Mutations in a minibinder against a GNAT family acyltransferase

A surface made of an exposed strand and an alanine-rich helix poses a mixed chemical problem: the strand offers backbone hydrogen bonds, the helix offers only shallow nonpolar relief, and charged side chains lie around both. The target presenting this site is a predicted GNAT family N-acyltransferase from Pedobacter antarcticus, and the binder has 71 residues. All structures and outcomes described here come from prediction, and binding has not been measured.

Target sequence: MEILQVNKARTKEELETVFAIRNQIFAGEQGSPAAMESSDDNDAVHYIALMDNNPCGACRWRKTEDGYKLEQFAVLPEFRNKRVGQALLAAALADIPQNSELIYLNAQADAVGLYARFGFAIEGDLFEEDGIQQYRMVKV

Starting binder: DILTEIKERARSFTLLYDKDLKLFFFIFRDENNKVIFALLVDDKEFAKKLFKEFEEYFKKEGLPFKVKKLV

Modelled complex:
Amino acid sequence: MEILQVNKARTKEELETVFAIRNQIFAGEQGSPAAMESSDDNDAVHYIALMDNNPCGACRWRKTEDGYKLEQFAVLPEFRNKRVGQALLAAALADIPQNSELIYLNAQADAVGLYARFGFAIEGDLFEEDGIQQYRMVKV
Amino acid sequence: DILTEIKERARSFTLLYDKDLKLFFFIFRDENNKVIFALLVDDKEFAKKLFKEFEEYFKKEGLPFKVKKLV
Repeated sequence: MEILQVNKARTKEELETVFAIRNQIFAGEQGSPAAMESSDDNDAVHYIALMDNNPCGACRWRKTEDGYKLEQFAVLPEFRNKRVGQALLAAALADIPQNSELIYLNAQADAVGLYARFGFAIEGDLFEEDGIQQYRMVKV
Repeated sequence: DILTEIKERARSFTLLYDKDLKLFFFIFRDENNKVIFALLVDDKEFAKKLFKEFEEYFKKEGLPFKVKKLV
């Protein structure tokens, strides 16, 4: 039996681990500069996933003018297909304020099924950002 | 130690579940109703066992908990 834990990342060390995971996935695997630290990270709530105490994934959400945006989901390759993305999403959704504000994200096509299971639906057409094709998805 | 953190920091929990996907997610919150951490359990029988243990502890301490479907 494996224990998958998701914590809110709060300490400098926890955040550095979050950024390292993001950088490995987005910069290293996908060649995207979007993984780099920015001022948006200061406005975001970050989560770190641990499989038997080994860091394995990360995500964040932040308040935007459109509502609450979930983003920067990254799972280390050796921990894929172990429901890390689902655990991160569940923890983040549980923490986002429960009000009338929109909850949304941009999903790569192969991740749409993951978000759909949590009540997200595609809104609009496929678009491209930073060389990556995505769908905007909103929680209904 | 997870159990120690639960006893020291947690003031409520929610079991968020989807039986078809075998997702059993224990979400623990502090006194400000903010998530401390969450545990994903992917085995129904183990989830039932954990729920009974957490339920017993939270009832003994007079602390709230709830069970909710994922979607």

In the starting model, the binder's third strand pairs with target Leu4 and Val6. Its second strand lies across the helix bearing target Ala87, Ala90 and Ala94, and its loops reach target Arg83, Arg117 and Phe118. Each trial mutates the best design so far and is judged against it.

Trial 1 combines F25W/A38D. Binder Phe25 rests on target Ala87 and Ala90, while Ala38 shares backbone hydrogen bonding with target Val6. The pair is predicted to impair binding severely, and no reliable complex emerges. Tryptophan may be too bulky for the helix face, and aspartate may bury a charge beside the paired strands, but the effects cannot be separated.

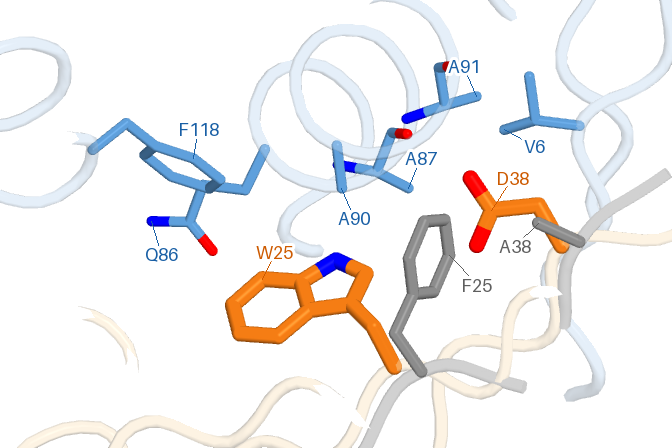
F25W/A38D near target Val6, Ala87, Ala90 and Phe118, with old side chains in gray, new ones in orange and target residues in blue. Dashes in these pictures mark polar contacts in a single prediction; some don't hold up in repeat predictions, and the text doesn't count them.

Trial 2 makes F25L alone, replacing the ring that covers target Ala87 and Ala90. Computed binding falls sharply, and the binder has no dependable placement. Leucine keeps the nonpolar character, so the broad, flat shape of phenylalanine probably matters against these short side chains.

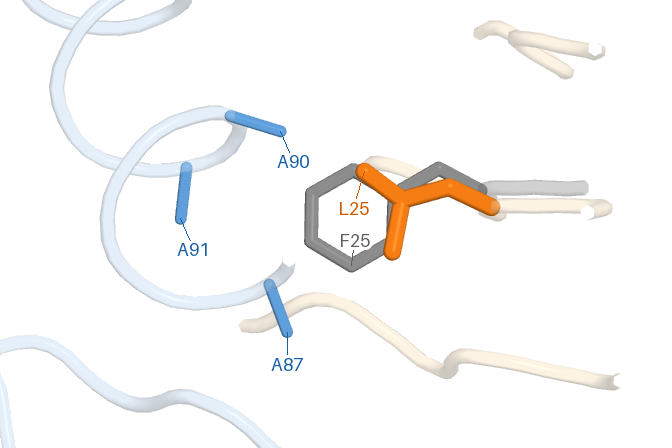
F25L beside target Ala87, Ala90 and Ala91.

Trial 3 introduces A38V/K59E. Binder Ala38 pairs with target Val6, and Lys59, in the second helix, has no lasting target contact. The modelled interface improves, and both mutations are kept. Val38 preserves the pairing and also touches target Ala91, while Glu59 makes no steady contact. Valine suits strands and may fill the space better, although neither mutation is tested alone.

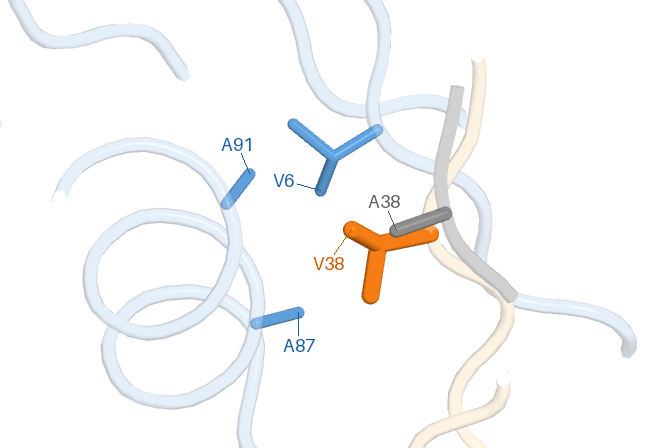
A38V with target Val6, Ala87 and Ala91.

In trial 4, F25H/V71Y alters binder Phe25, now lying against target Gln86, Ala87, Ala90 and Phe118, and the terminal Val71, which touches target Arg117. The design is predicted to bind far worse, with no trustworthy arrangement of the chains. A smaller, more polar ring plausibly suits the alanine patch poorly, though Tyr71 could share responsibility.

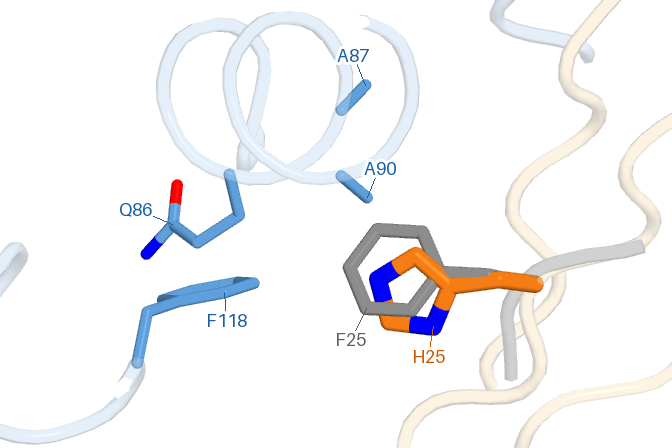
F25H among target Gln86, Ala87, Ala90 and Phe118.

Trial 5 tests R29V/V38Y. Binder Arg29 hydrogen bonds to the backbone of target Ala94, and Val38 sits between target Val6 and Ala91. The combination is predicted to be highly damaging and gives no convincing complex. Valine cannot replace the arginine's side-chain hydrogen bond, and tyrosine may crowd the helix; either could account for the loss.

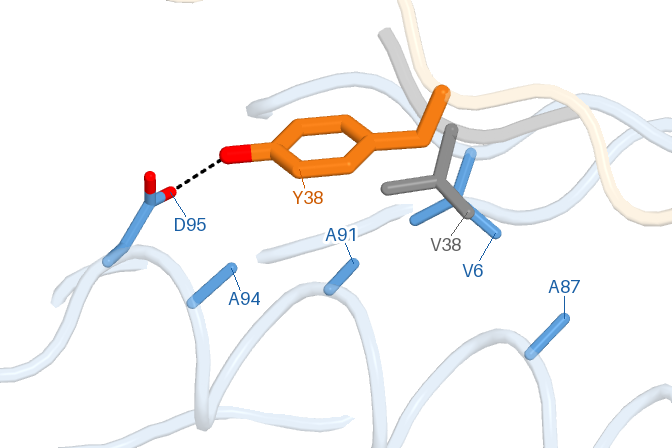
V38Y near target Val6, Ala91, Ala94 and Asp95.

Trial 6 makes L40I. Binder Leu40 pairs with the backbone of target Leu4 and nestles against Leu4, Arg83 and Ala87. The modelled interface deteriorates drastically, leaving the binder's position uncertain. Because the two residues are isomers, shape is the likely cause: isoleucine branches next to the backbone and may not fit where strand and helix meet.

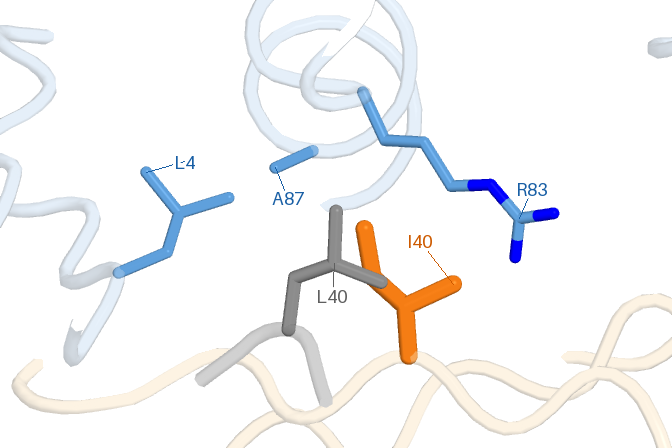
L40I with target Leu4, Arg83 and Ala87.

Trial 7 applies D20E to a binder loop residue with no persistent target contact. The mutation is predicted to be advantageous and is carried forward. Glu20 shows no steady contact in this model either, so the gain has no direct explanation. Its longer side chain might bring the negative charge closer to target Arg117.

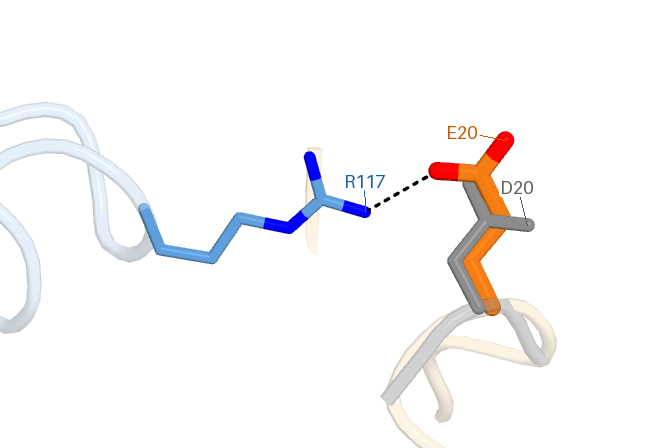
D20E and target Arg117.

In trial 8, I2T replaces a residue of the binder's first helix that leans on target Gln5. Computed binding is essentially unchanged, and Ile2 stays. Thr2 hydrogen bonds to Gln5, and binder Phe37 gains contact with the same glutamine. These gains may simply offset the lost isoleucine packing.

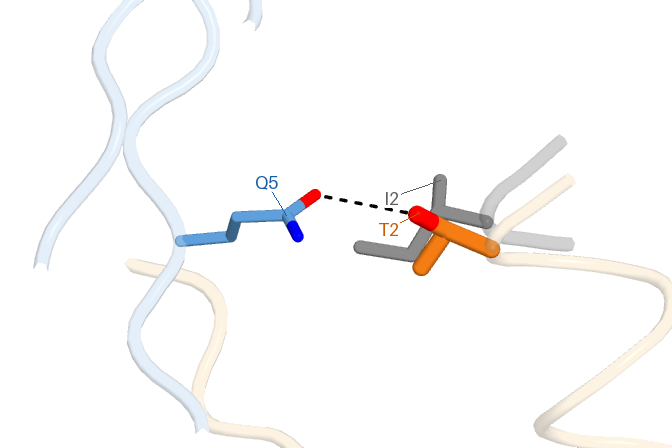
I2T beside target Gln5.

Trial 9 makes I36L in the binder's third strand, where Ile36 only grazes target Val6, Asn7 and Lys8. The design is predicted to bind better and becomes the best design so far. Leu36 touches those residues just as lightly, so the contacts do not account for the change. An effect on the binder's own packing is possible.

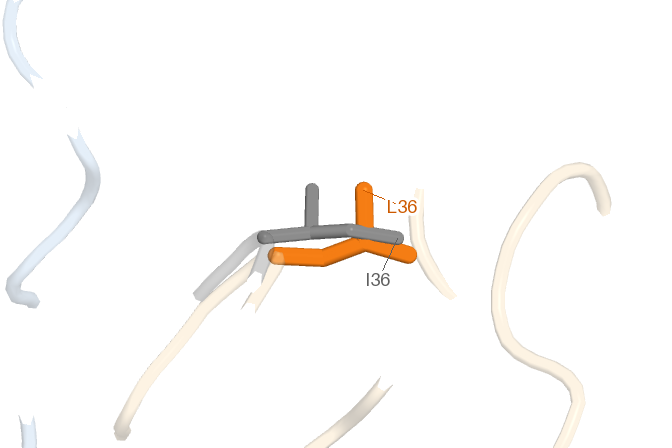
I36L, with no target residue near enough to be drawn.

Trial 10 tests E20N. In the best design so far, binder Glu20 now forms a salt bridge with target Arg117. Computed binding goes down. Asn20 has no steady contact, and the bridge from binder Asp18 to Arg117 also disappears. Together with the earlier preference over aspartate, this suggests that position 20 benefits from both negative charge and reach.

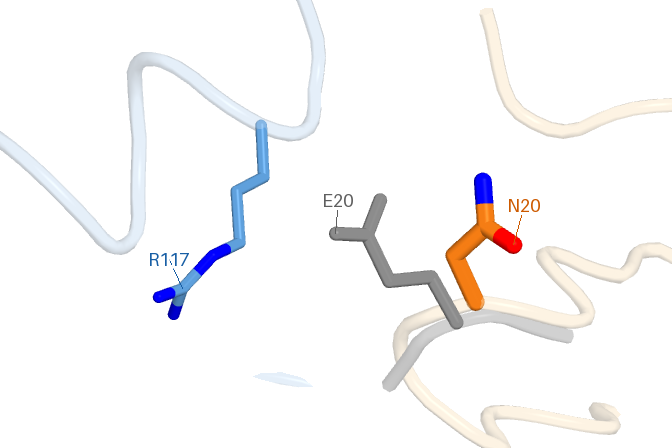
E20N and target Arg117.

Trial 11 pairs L3R/L36M. Binder Leu3 makes no regular target contact, and Leu36 brushes target Val6, Asn7 and Lys8. The pair is predicted to impair binding greatly. Arg3 remains out of steady contact and Met36 brushes the same residues, leaving the loss unexplained at the interface. One or both may disturb the fold that supports the binding strands.

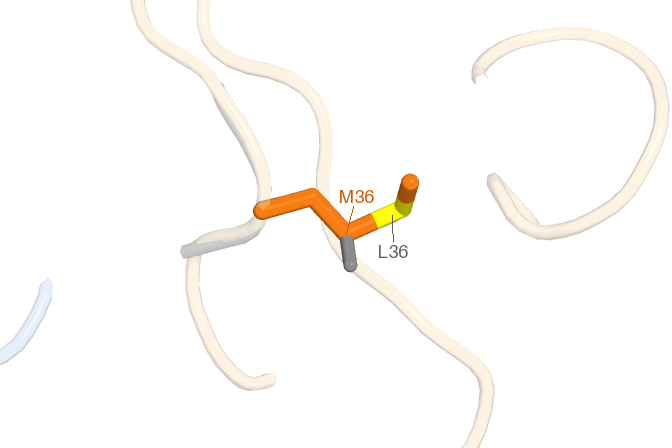
L36M, with no target residue within drawing range.

Trial 12 introduces L21K/V38A. Binder Leu21 makes a backbone hydrogen bond to target Arg83 and lies against Arg117, while Val38 engages target Val6 and Ala91. The modelled interface deteriorates markedly. Both new residues retain these contacts, but binder Glu20 loses its salt bridge to Arg117. A lysine beside that arginine may be repelled, and alanine may fill less space even while touching Ala91; their shares are unknown.

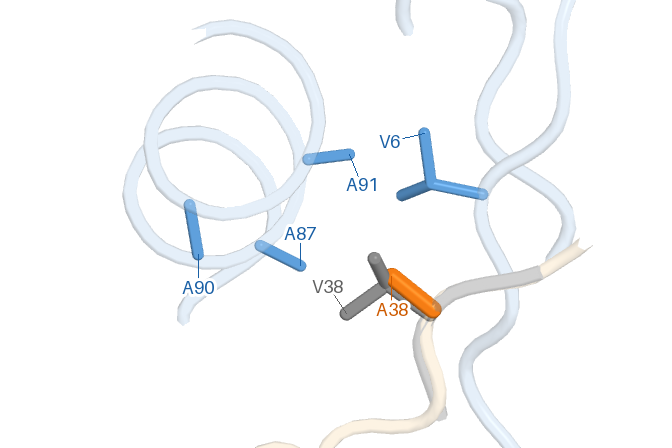
V38A with target Val6, Ala87, Ala90 and Ala91.

In trial 13, L21I/L70Y changes binder Leu21, which meets target Arg83 and Arg117, and Leu70, which rests on target Phe118. The design is predicted to bind much worse. Ile21 still touches Arg117 but lacks the hydrogen bond to Arg83. Tyr70 stays on Phe118 and hydrogen bonds to the Arg117 backbone, and binder Leu23 gains contact with target Gln86. However, binder Phe25 loses target Ala87 and Phe118, suggesting that the pair shifts the central packing.

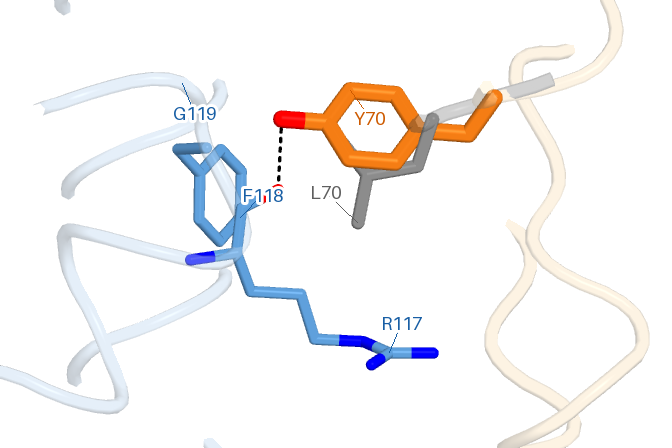
L70Y beside target Arg117, Phe118 and Gly119.

Trial 14 makes L70F alone, again replacing the leucine on target Phe118. The mutation is predicted to impair binding. Phe70 touches both Arg117 and Phe118, but binder Asp18 and Glu20 lose their salt bridges to Arg117, and Phe25 loses target Ala87. That last loss accompanies both aromatic residues tried here, so a ring at position 70 may displace more useful contacts.

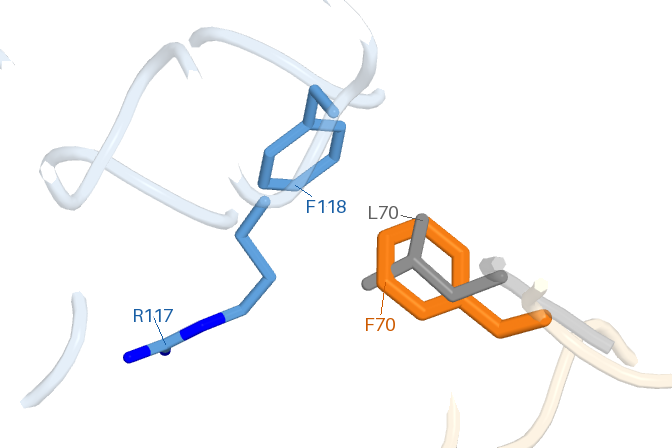
L70F with target Arg117 and Phe118.

Trial 15 combines I2T/F37Y. Binder Ile2 touches target Gln5, and Phe37 lies on target Asn7. Computed binding goes up, and both mutations are retained. Thr2 hydrogen bonds to Gln5, while Tyr37 spans Gln5 and Asn7. Hydroxyl-bearing side chains plausibly suit these exposed amides. Since I2T alone made little difference in an earlier background, the gain may come from Tyr37 or from the two together.

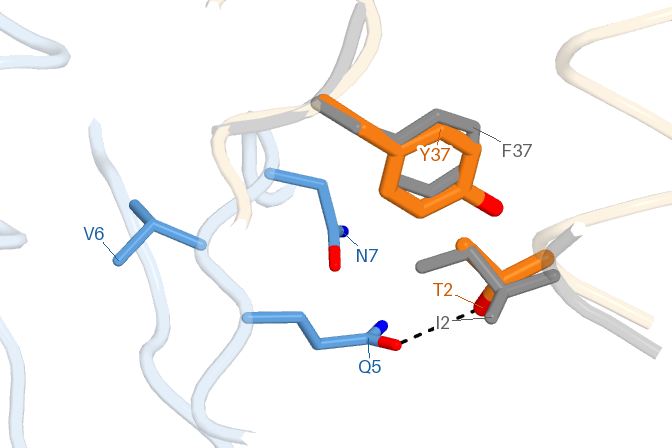
I2T/F37Y along target Gln5, Val6 and Asn7.

Trial 16 applies K22R to a residue in the binder's second strand that scarcely reaches target Arg83. It is predicted to be tolerated, with no clear gain, and Lys22 remains. Arg22 makes a backbone hydrogen bond to Arg83. The charge is unchanged, and this additional bond apparently contributes little.

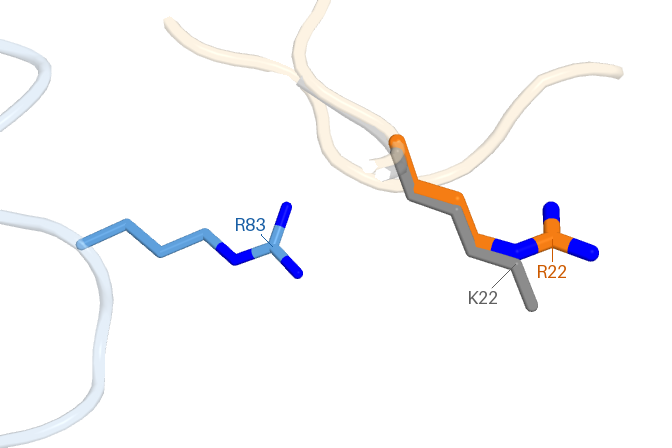
K22R beside target Arg83.

Trial 17 tests R9E, reversing the charge of a binder arginine that lies close to the likewise positive target Arg10. The design is predicted to bind worse. Glu9 forms no steady contact, so relieving the apparent repulsion yields no salt bridge. The contacts do not explain the decline, though Arg9 may help support the binder's own structure.

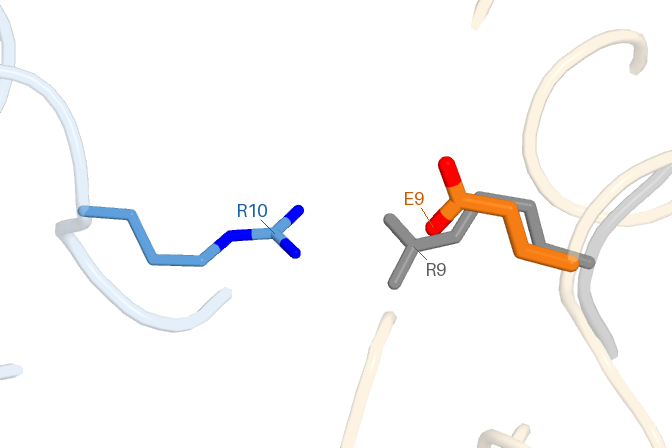
R9E and target Arg10.

Trial 18 makes K49E in the binder's second helix, where Lys49 has no lasting target contact. Computed binding stays about level, and the mutation is not adopted. Glu49 likewise makes no steady contact, and binder Val71 loses its contact with target Arg117. Charge at this position seems to matter little.

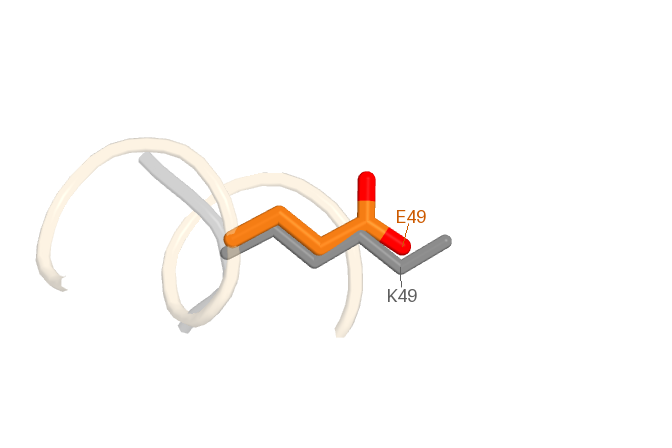
K49E, with no target residue close enough to be shown.

The best design overall is that of trial 15, carrying I2T/D20E/I36L/F37Y/A38V/K59E. It is predicted to bind far better than the starting design, and its interface is modelled with confidence.

Final binder: DTLTEIKERARSFTLLYDKELKLFFFIFRDENNKVLYVLLVDDKEFAKKLFKEFEEYFEKEGLPFKVKKLV

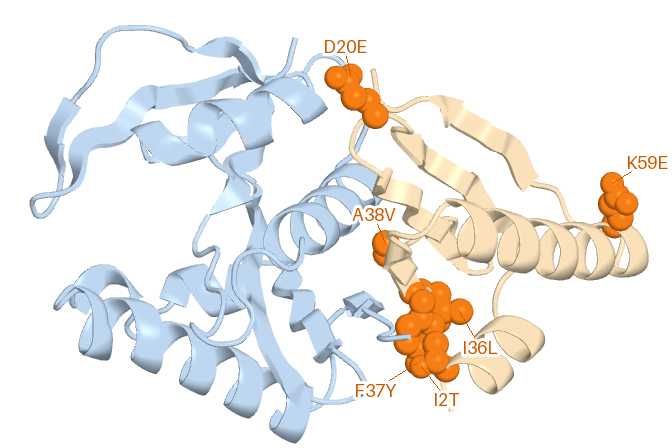
The whole final complex, with the target in pale blue, the binder in pale orange and side chains that differ from the start as orange spheres.

The predictions favor a binder that pairs a strand with target Leu4 and Val6 and covers the neighboring helix with closely fitted nonpolar side chains. Binder position 25 is best served by phenylalanine over target Ala87 and Ala90, and position 40 by leucine against target Leu4, Arg83 and Ala87; even conservative replacements at either bring large predicted losses. A compact valine at position 38 appears suitable, although that evidence comes only from paired mutations.

At the margins, the models favor glutamate at binder position 20, joining Asp18 around target Arg117, and leucine at position 70 against target Phe118. They also favor Thr2 with Tyr37 along target Gln5 and Asn7, and retain Leu21 and Arg29 with their hydrogen bonds to target Arg83 and Ala94. Leucine at 36 and arginine at 9 are preferred for reasons the contacts do not reveal. The predictions argue against neutralizing position 20, placing an aromatic ring at 70 and, less certainly, putting bulk or charge at 38 or a positive charge at 21. An added contact is of little predicted value when it unsettles the central packing or the salt bridges.